Researcher: The target is Immunity protein 50 from Flavobacterium terrigena, possibly just one domain of it: MLAPKNIGNSFYMIEEILNRYESFSDSLISKICYERSNQNDGKIEVFIRCMNAYNDYQFESIKLVLTDVIEFRLIENNPFSALVVNSALLIKQDDFIIIDFFPDIFNEGLKLNSESDFMIRAKGINYQVLK

The starting binder is a nanobody of 125 residues: QVQLQESGGGLVQAGGSLRLSCAASGRTRSIKEVGWFRQAPGKEREFVATIILRAGTAYYTDSVKGRFTISRDNAKNTVYLQMNSLKPDDTAVYYCAARGSLAYAQWTPETFDYWGQGTQVTVSS

Here is the predicted structure of the unmutated complex.
């Protein structure tokens, strides 16, 4: 498969994250941190336990870091437990990245859910493995 | 280098059931998702169902939800499509397809890397 030649672009990071962590299948979100100062772009950190396909599918805890946050939606509907993710949609659209932890399912695939309980639009994404 | 071989097609009366099998061989550790497509005479190949092999998460096109079930046996490198309550409109050649990346959100033929030869399913009224 040939990727676009936009070297260092977010497509390669998106593909790496999705394939390493199996699109966050069977994942649990335990903590969400939003930070914004009056002089800086927003940052959202998502603490998530997910399987690592490159380590024999062992579960590990990671911190997804969304930078230069443009918008996000977070609706708490279950006050007793962590959010369960069956499969996340993570795509690049124009110059930004969108992650939707509760995407719609259509005949042609996964689609952004305008009523998603948790989605983030940002300019950057990376992750850090936690201890 | 993945080879896919479908089996289980045939002729069945409306309301009946069939189970299709898709056996994978070759570099099977490189595939992450296996799906079924179908093509009726004079129509384009269309998505039916797919499964993420590790997690077992399954997705279906609307017209088969509640009637078809996709499953896998990773030890046998085999994916199954159980088709119940079959209708004449389900008549088609069914193709097994596989891909090695979860970076595609769409289930269209061009996003799948490996294909079987197809198996005919015919549902008579």
């Amino acid at each position: 498969m040939l990727a676009p030649k936009n070297i260092g672009n977010s497509f390669y990071m998106i593909e790496e994250i999705l394939n390493r962590y199996e699109s966050f299948s069977d994942s649990l979100i335990s903590k969400i941190c939003y930070e914004r100062s009056n002089q800086n772009d927003g940052k959202i950190e998502v603490f998530i336990r997910c399987m690592n396909a490159y380590n024999d599918y062992q579960f590990e805890s990671i911190k997804l870091v969304l930078t230069d946050v443009i918008e996000f939606r977070l609706i708490e509907n279950n006050p007793f437990s962590a959010l369960v993710v069956n499969s996340a949609l993570l795509i690049k659209q124009d110059d930004f990245i969108i992650i939707d932890f509760f995407p719609d399912i259509f005949n042609e695939g996964l689609k952004l859910n305008s009523e998603s309980d948790f989605m983030i639009r940002a300019k950057g994404i990376n992750y850090q493995v936690l201890k | 280098q993945v080879q896919l071989q479908e089996s289980g097609g045939g002729l069945v009366q409306a309301g009946g059931s069939l189970r299709l099998s898709c056996a994978a061989s070759g570099r099977t550790r490189s595939i992450k998702e296996v799906g079924w497509f179908r093509q009726a005479p004079g129509k384009e190949r269309e998505f039916v169902a797919t499964i993420i092999l590790r997690a077992g998460t399954a997705y279906y096109t609307d017209s088969v939800k509640g009637r078809f079930t996709i499953s896998r046996d990773n030890a046998k490198n085999t994916v199954y499509l159980q088709m119940n309550s079959l209708k004449p409109d389900d008549t088609a050649v069914y193709y097994c397809a596989a891909r090695g990346s979860l970076a595609y959100a769409q289930w269209t033929p061009e996003t799948f890397d490996y294909w079987g030869q197809g198996t005919q399913v015919t549902v008579s009224s």

Where does it sit?

Modeller: With each chain numbered sequentially, not by an antibody scheme, its CDR3 meets the target's helix at E15 and N19 and a stretch around E108 to L110. CDR1 reaches target N19 and E22, while CDR2 touches M51, Y57, I105 and L110. Every structure and binding outcome here comes from computation, not measurement.

Researcher: The first trial is W107Q, in CDR3. What happens?

Modeller: Predicted binding is much weaker. Binder W107 lies against target I105, E108, G109 and L110, and its backbone hydrogen-bonds to that of E108. The variant has no reliable placement, probably because glutamine cannot replace the ring's broad, nonpolar surface.

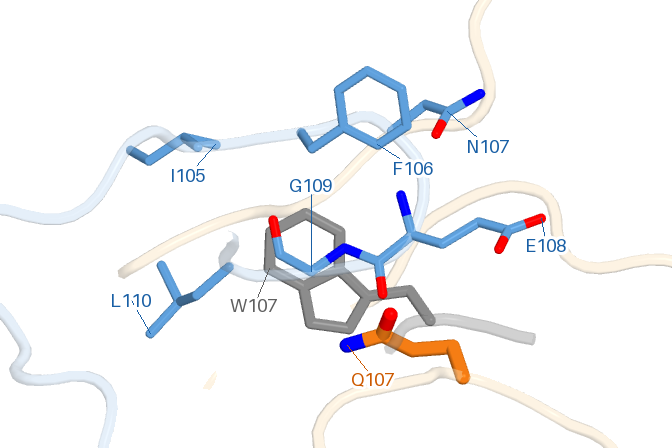
W107Q is shown near target I105 and E108 to L110, with the old side chain gray, the new one orange and target residues blue. Throughout, dashed lines are the polar contacts of just the one model drawn; the text counts only contacts that most of the models share.

Researcher: What about R54D/A103I, in CDR2 and CDR3?

Modeller: The pair is predicted to destabilize the complex severely. Binder R54 rests on target M51 and Y57, and A103 on E15, but the variant's contacts are uncertain. Aspartate is short and would bring negative charge to an acidic neighbourhood, though either swap could be responsible.

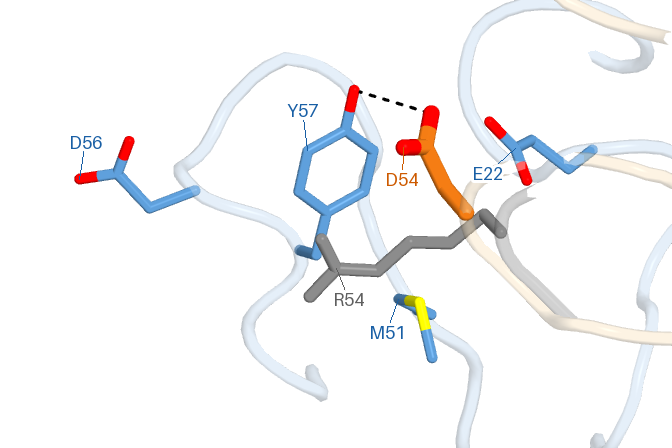
R54D is shown with target E22, M51, D56 and Y57.

Researcher: And A103E by itself?

Modeller: Predicted binding is essentially unchanged. Like the alanine, the glutamate touches target E15, now putting two negative charges close together. Perhaps the flexible side chain limits the repulsion. The starting design remains the current lead.

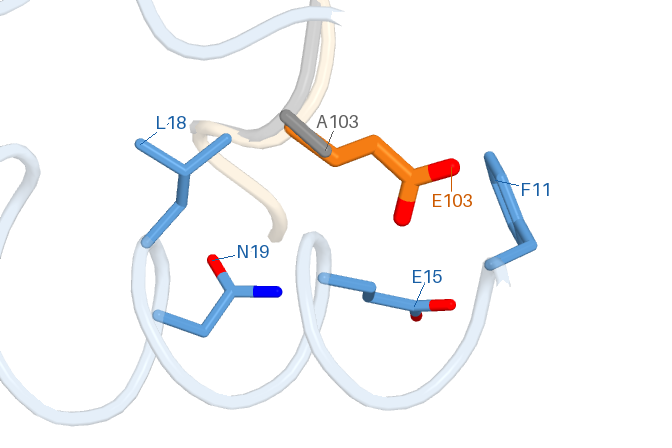
A103E is shown with target F11, E15, L18 and N19.

Researcher: How does A103N/A105S fare?

Modeller: It is predicted to be very harmful. In the current lead, A103 touches target E15 and A105 makes a backbone hydrogen bond with target L110. No convincing pose emerges for the variant. Extra polarity may be unwelcome near the target's nonpolar residues, but the swaps cannot be judged separately.

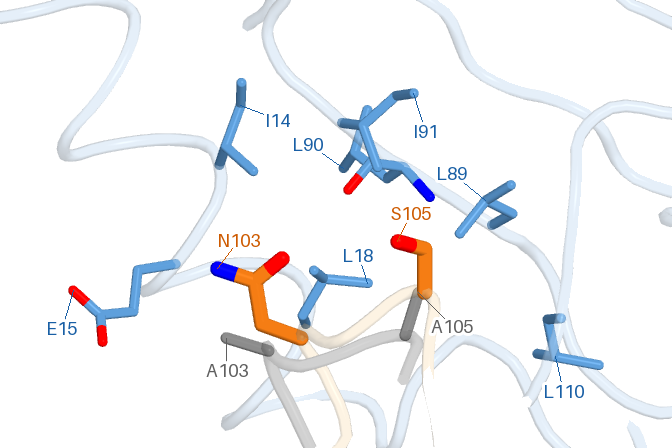
A103N and A105S are shown with target I14, E15, L18, L89 and L110.

Researcher: Staying in CDR3, what does S101L/Y104L do?

Modeller: Predicted binding is greatly reduced, and the binder's position becomes unclear. S101 hydrogen-bonds to target N19, which a leucine side chain cannot do. Y104 has no consistent target contact, yet might support the loop's shape, so either loss could matter.

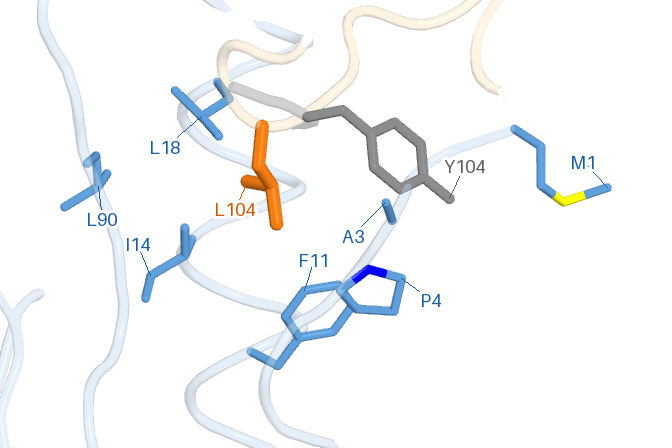
Y104L is shown with target F11, I14, L18 and L90.

Researcher: And A55K/S101T, in CDR2 and CDR3?

Modeller: Together they make predicted binding far weaker. Binder A55 only grazes target S25, D26 and M51, while S101 bonds to N19. Threonine retains a hydroxyl, whereas lysine adds much length and a charge. Without a dependable pose, this trial cannot apportion the effect.

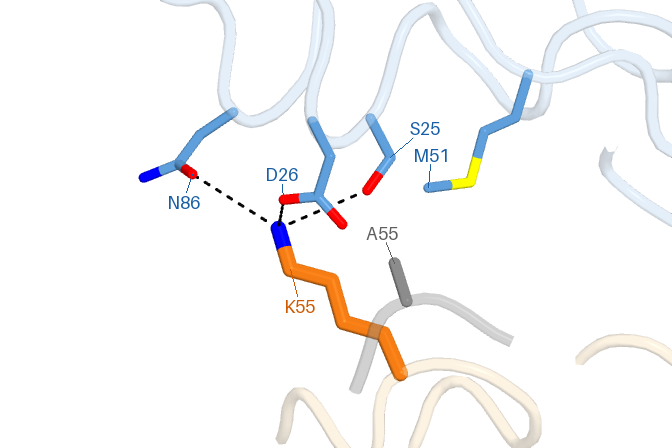
A55K is shown with target S25, D26, M51 and N86.

Researcher: What does R54L do alone?

Modeller: It is predicted to be very harmful. Leucine might seem suited to the arginine's neighbours, target M51 and Y57, yet no trustworthy complex forms in the model. Arginine's reach, or its charge near target E22 and D56, may help hold this arrangement.

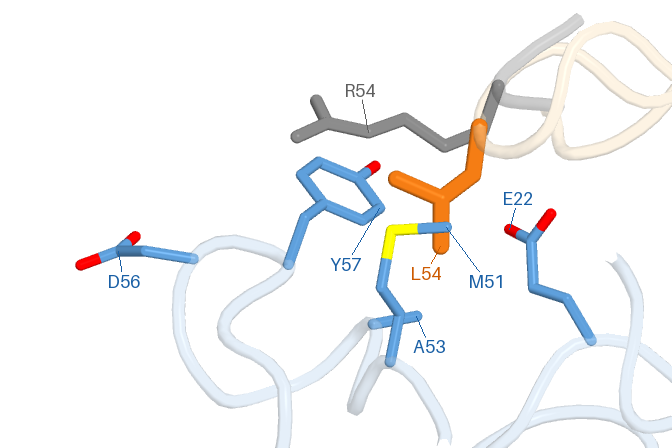
R54L is shown with target E22, M51, A53, D56 and Y57.

Researcher: Back in CDR3, what about L102G?

Modeller: That swap is predicted to destabilize the complex greatly. Binder L102 leans on target E22 and hydrogen-bonds to N19 through its backbone. Glycine could keep that bond in principle, but it removes the packing and loosens the loop, which may be why the pose is unresolved.

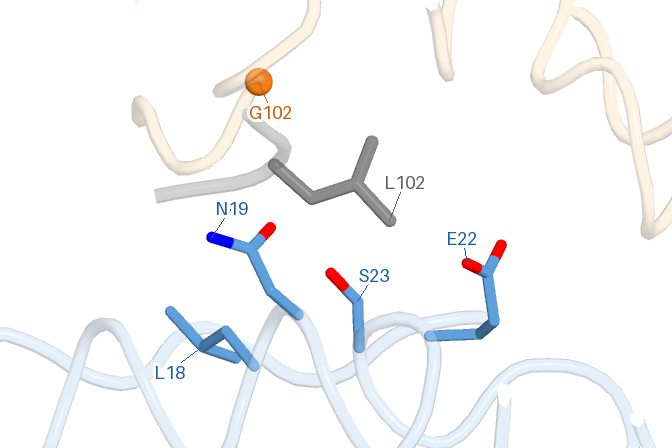
L102G, laid onto the earlier design's pose, is shown with target L18, N19, E22 and S23.

Researcher: How about A55P?

Modeller: Predicted binding is reduced. The alanine's faint contacts with target S25, D26 and M51 explain little, and the variant cannot be placed with confidence. Proline restricts the backbone and lacks an amide hydrogen, so it may distort CDR2.

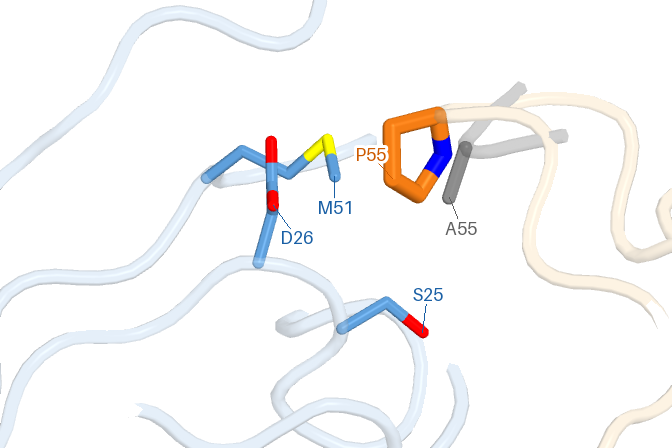
A55P is shown with target S25, D26 and M51.

Researcher: Also in CDR2, what does I52R do?

Modeller: Predicted binding is much stronger. The isoleucine only brushes target E22, S25 and S87, whereas arginine hydrogen-bonds to S87. A long hydrogen-bond donor seems to suit this polar patch, and its charge may complement nearby E22, although no salt bridge appears. The I52R design becomes the current lead.

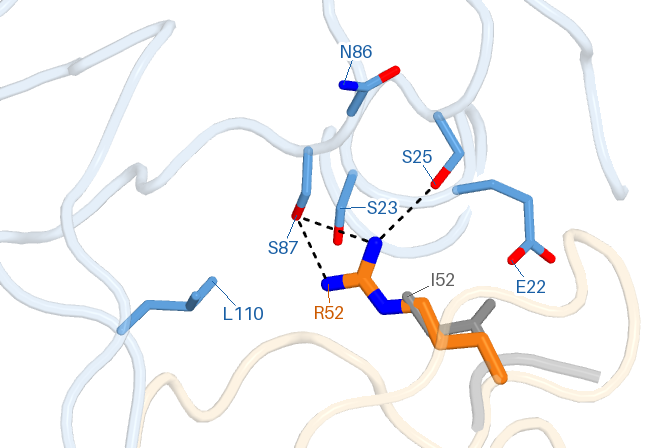
I52R is shown with target E22, S23, S25, N86 and S87.

Researcher: With R52 in place, what about S101T?

Modeller: It is predicted to be harmless, with no real gain, so serine stays. Threonine's hydroxyl preserves the hydrogen bond to target N19. That points toward lysine as the trouble in A55K/S101T, though the background differs.

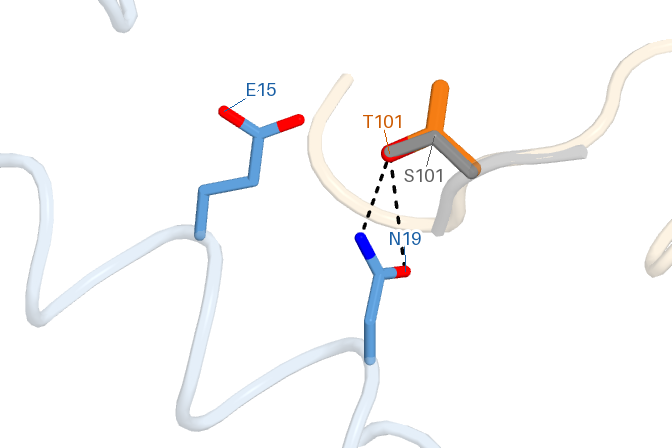
S101T is shown with target E15 and N19.

Researcher: And A103V?

Modeller: Predicted binding stays about the same. Valine touches target E15 just as alanine does, and its extra carbons find no new partner. The current lead is unaltered.

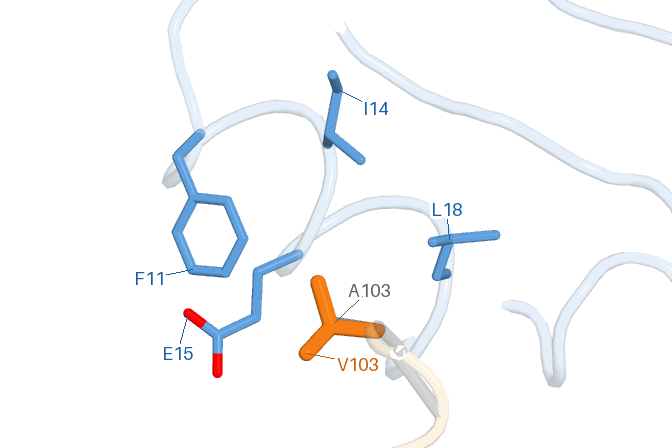
A103V is shown with target F11, I14, E15 and L18.

Researcher: What happens with A55Y?

Modeller: Predicted binding is sharply reduced. Alanine skims target S25 and D26, and the tyrosine variant has no credible pose. With lysine and proline also appearing in variants predicted to bind more weakly, this position may have little tolerance for bulk or backbone strain.

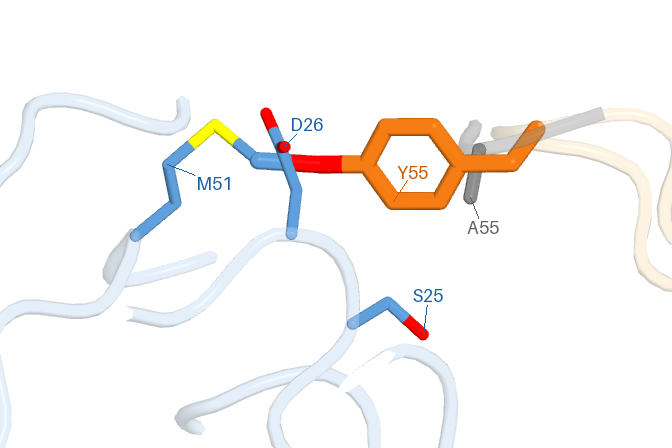
A55Y is shown with target S25, D26 and M51.

Researcher: What about K32Y/R54L, in CDR1 and CDR2?

Modeller: The combination is predicted to destabilize the complex. Binder K32 forms a salt bridge with target E22 and a hydrogen bond to N19's backbone. Tyrosine loses both, though it still touches N19 and now contacts and hydrogen-bonds to target Y54. Binder L54 nestles against target E22, M51, A53 and Y57.

Target E22 also gains packing from binder R52 and hydrogen bonds from the backbones of L53, L54 and A55, while binder S101 loses its bond to target N19. The new contacts apparently do not repay the lost bonds and positive charges, though neither swap is isolated here.

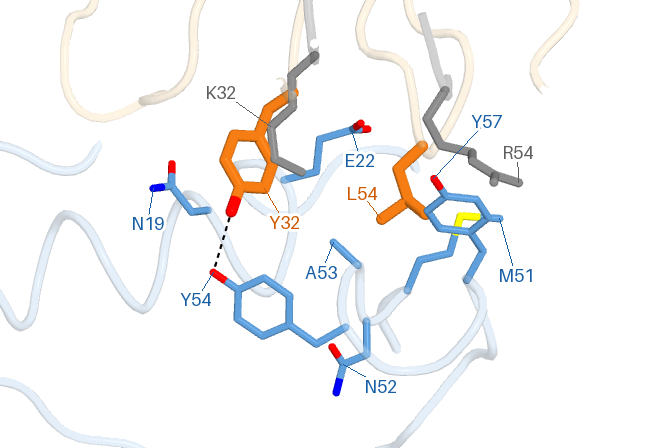
K32Y and R54L are shown with target N19, E22, M51, Y54 and Y57.

Researcher: And A103Y/Q106E, both in CDR3?

Modeller: Predicted binding is improved, making this the current lead. Where alanine touches only target E15, tyrosine also covers F11 and I14, a nonpolar helix surface suited to an aromatic ring. Binder position 106 grazes target E108 and G109 before and after, and loses a faint contact with L110. Elsewhere, binder S101 gains a hydrogen bond to target E15, and R54 leaves target M51. The ring is a plausible source of the gain, but neither swap appears alone.

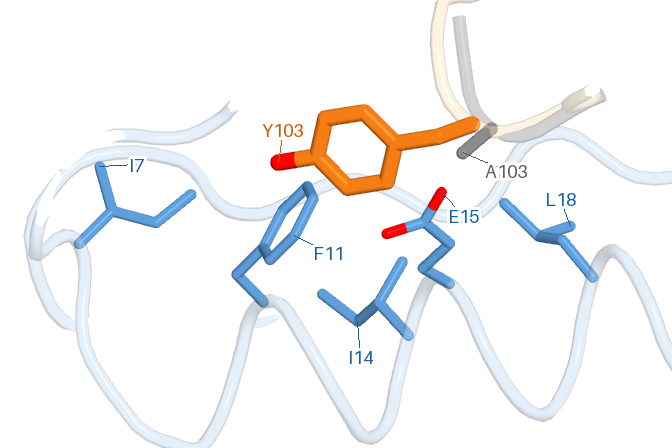
A103Y is shown with target F11, I14, E15 and L18.

Researcher: Which design is best overall?

Modeller: The one carrying I52R/A103Y/Q106E. Its predicted binding is far stronger than the starting design's, with moderate confidence in the modelled interface. Its sequence is: QVQLQESGGGLVQAGGSLRLSCAASGRTRSIKEVGWFRQAPGKEREFVATIRLRAGTAYYTDSVKGRFTISRDNAKNTVYLQMNSLKPDDTAVYYCAARGSLYYAEWTPETFDYWGQGTQVTVSS

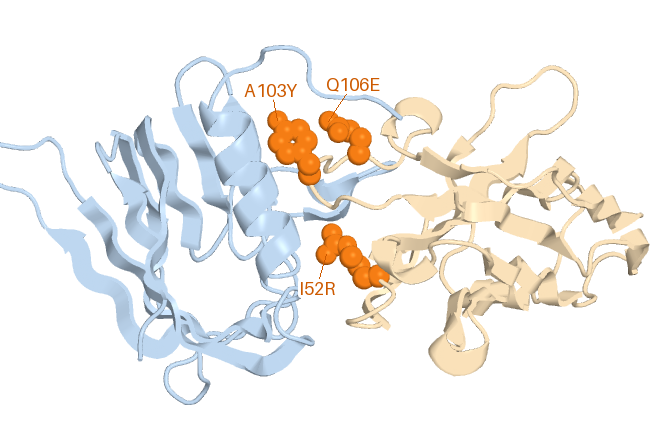
The whole final complex is shown with the target pale blue, the binder pale orange and side chains that differ from the start as orange spheres.

Researcher: What does this target want from a binder?

Modeller: The predictions favor a large aromatic at binder 107 over target I105 to L110, with Y59 alongside and backbone bonds from binder 105 and 107 to target L110 and E108. Around target N19 and E22, they favor keeping leucine at 102, a small hydroxyl side chain at 101 and probably lysine at 32. In CDR2, they favor arginine at 52 to reach target S87, and arginine at 54 against target Y57. Position 103 tolerates alanine, valine or glutamate, while tyrosine, seen only with E106, extends the interface to target F11 and I14.

They argue against glutamine at 107, glycine at 102, shorter replacements for R54, and bulk or proline in place of A55.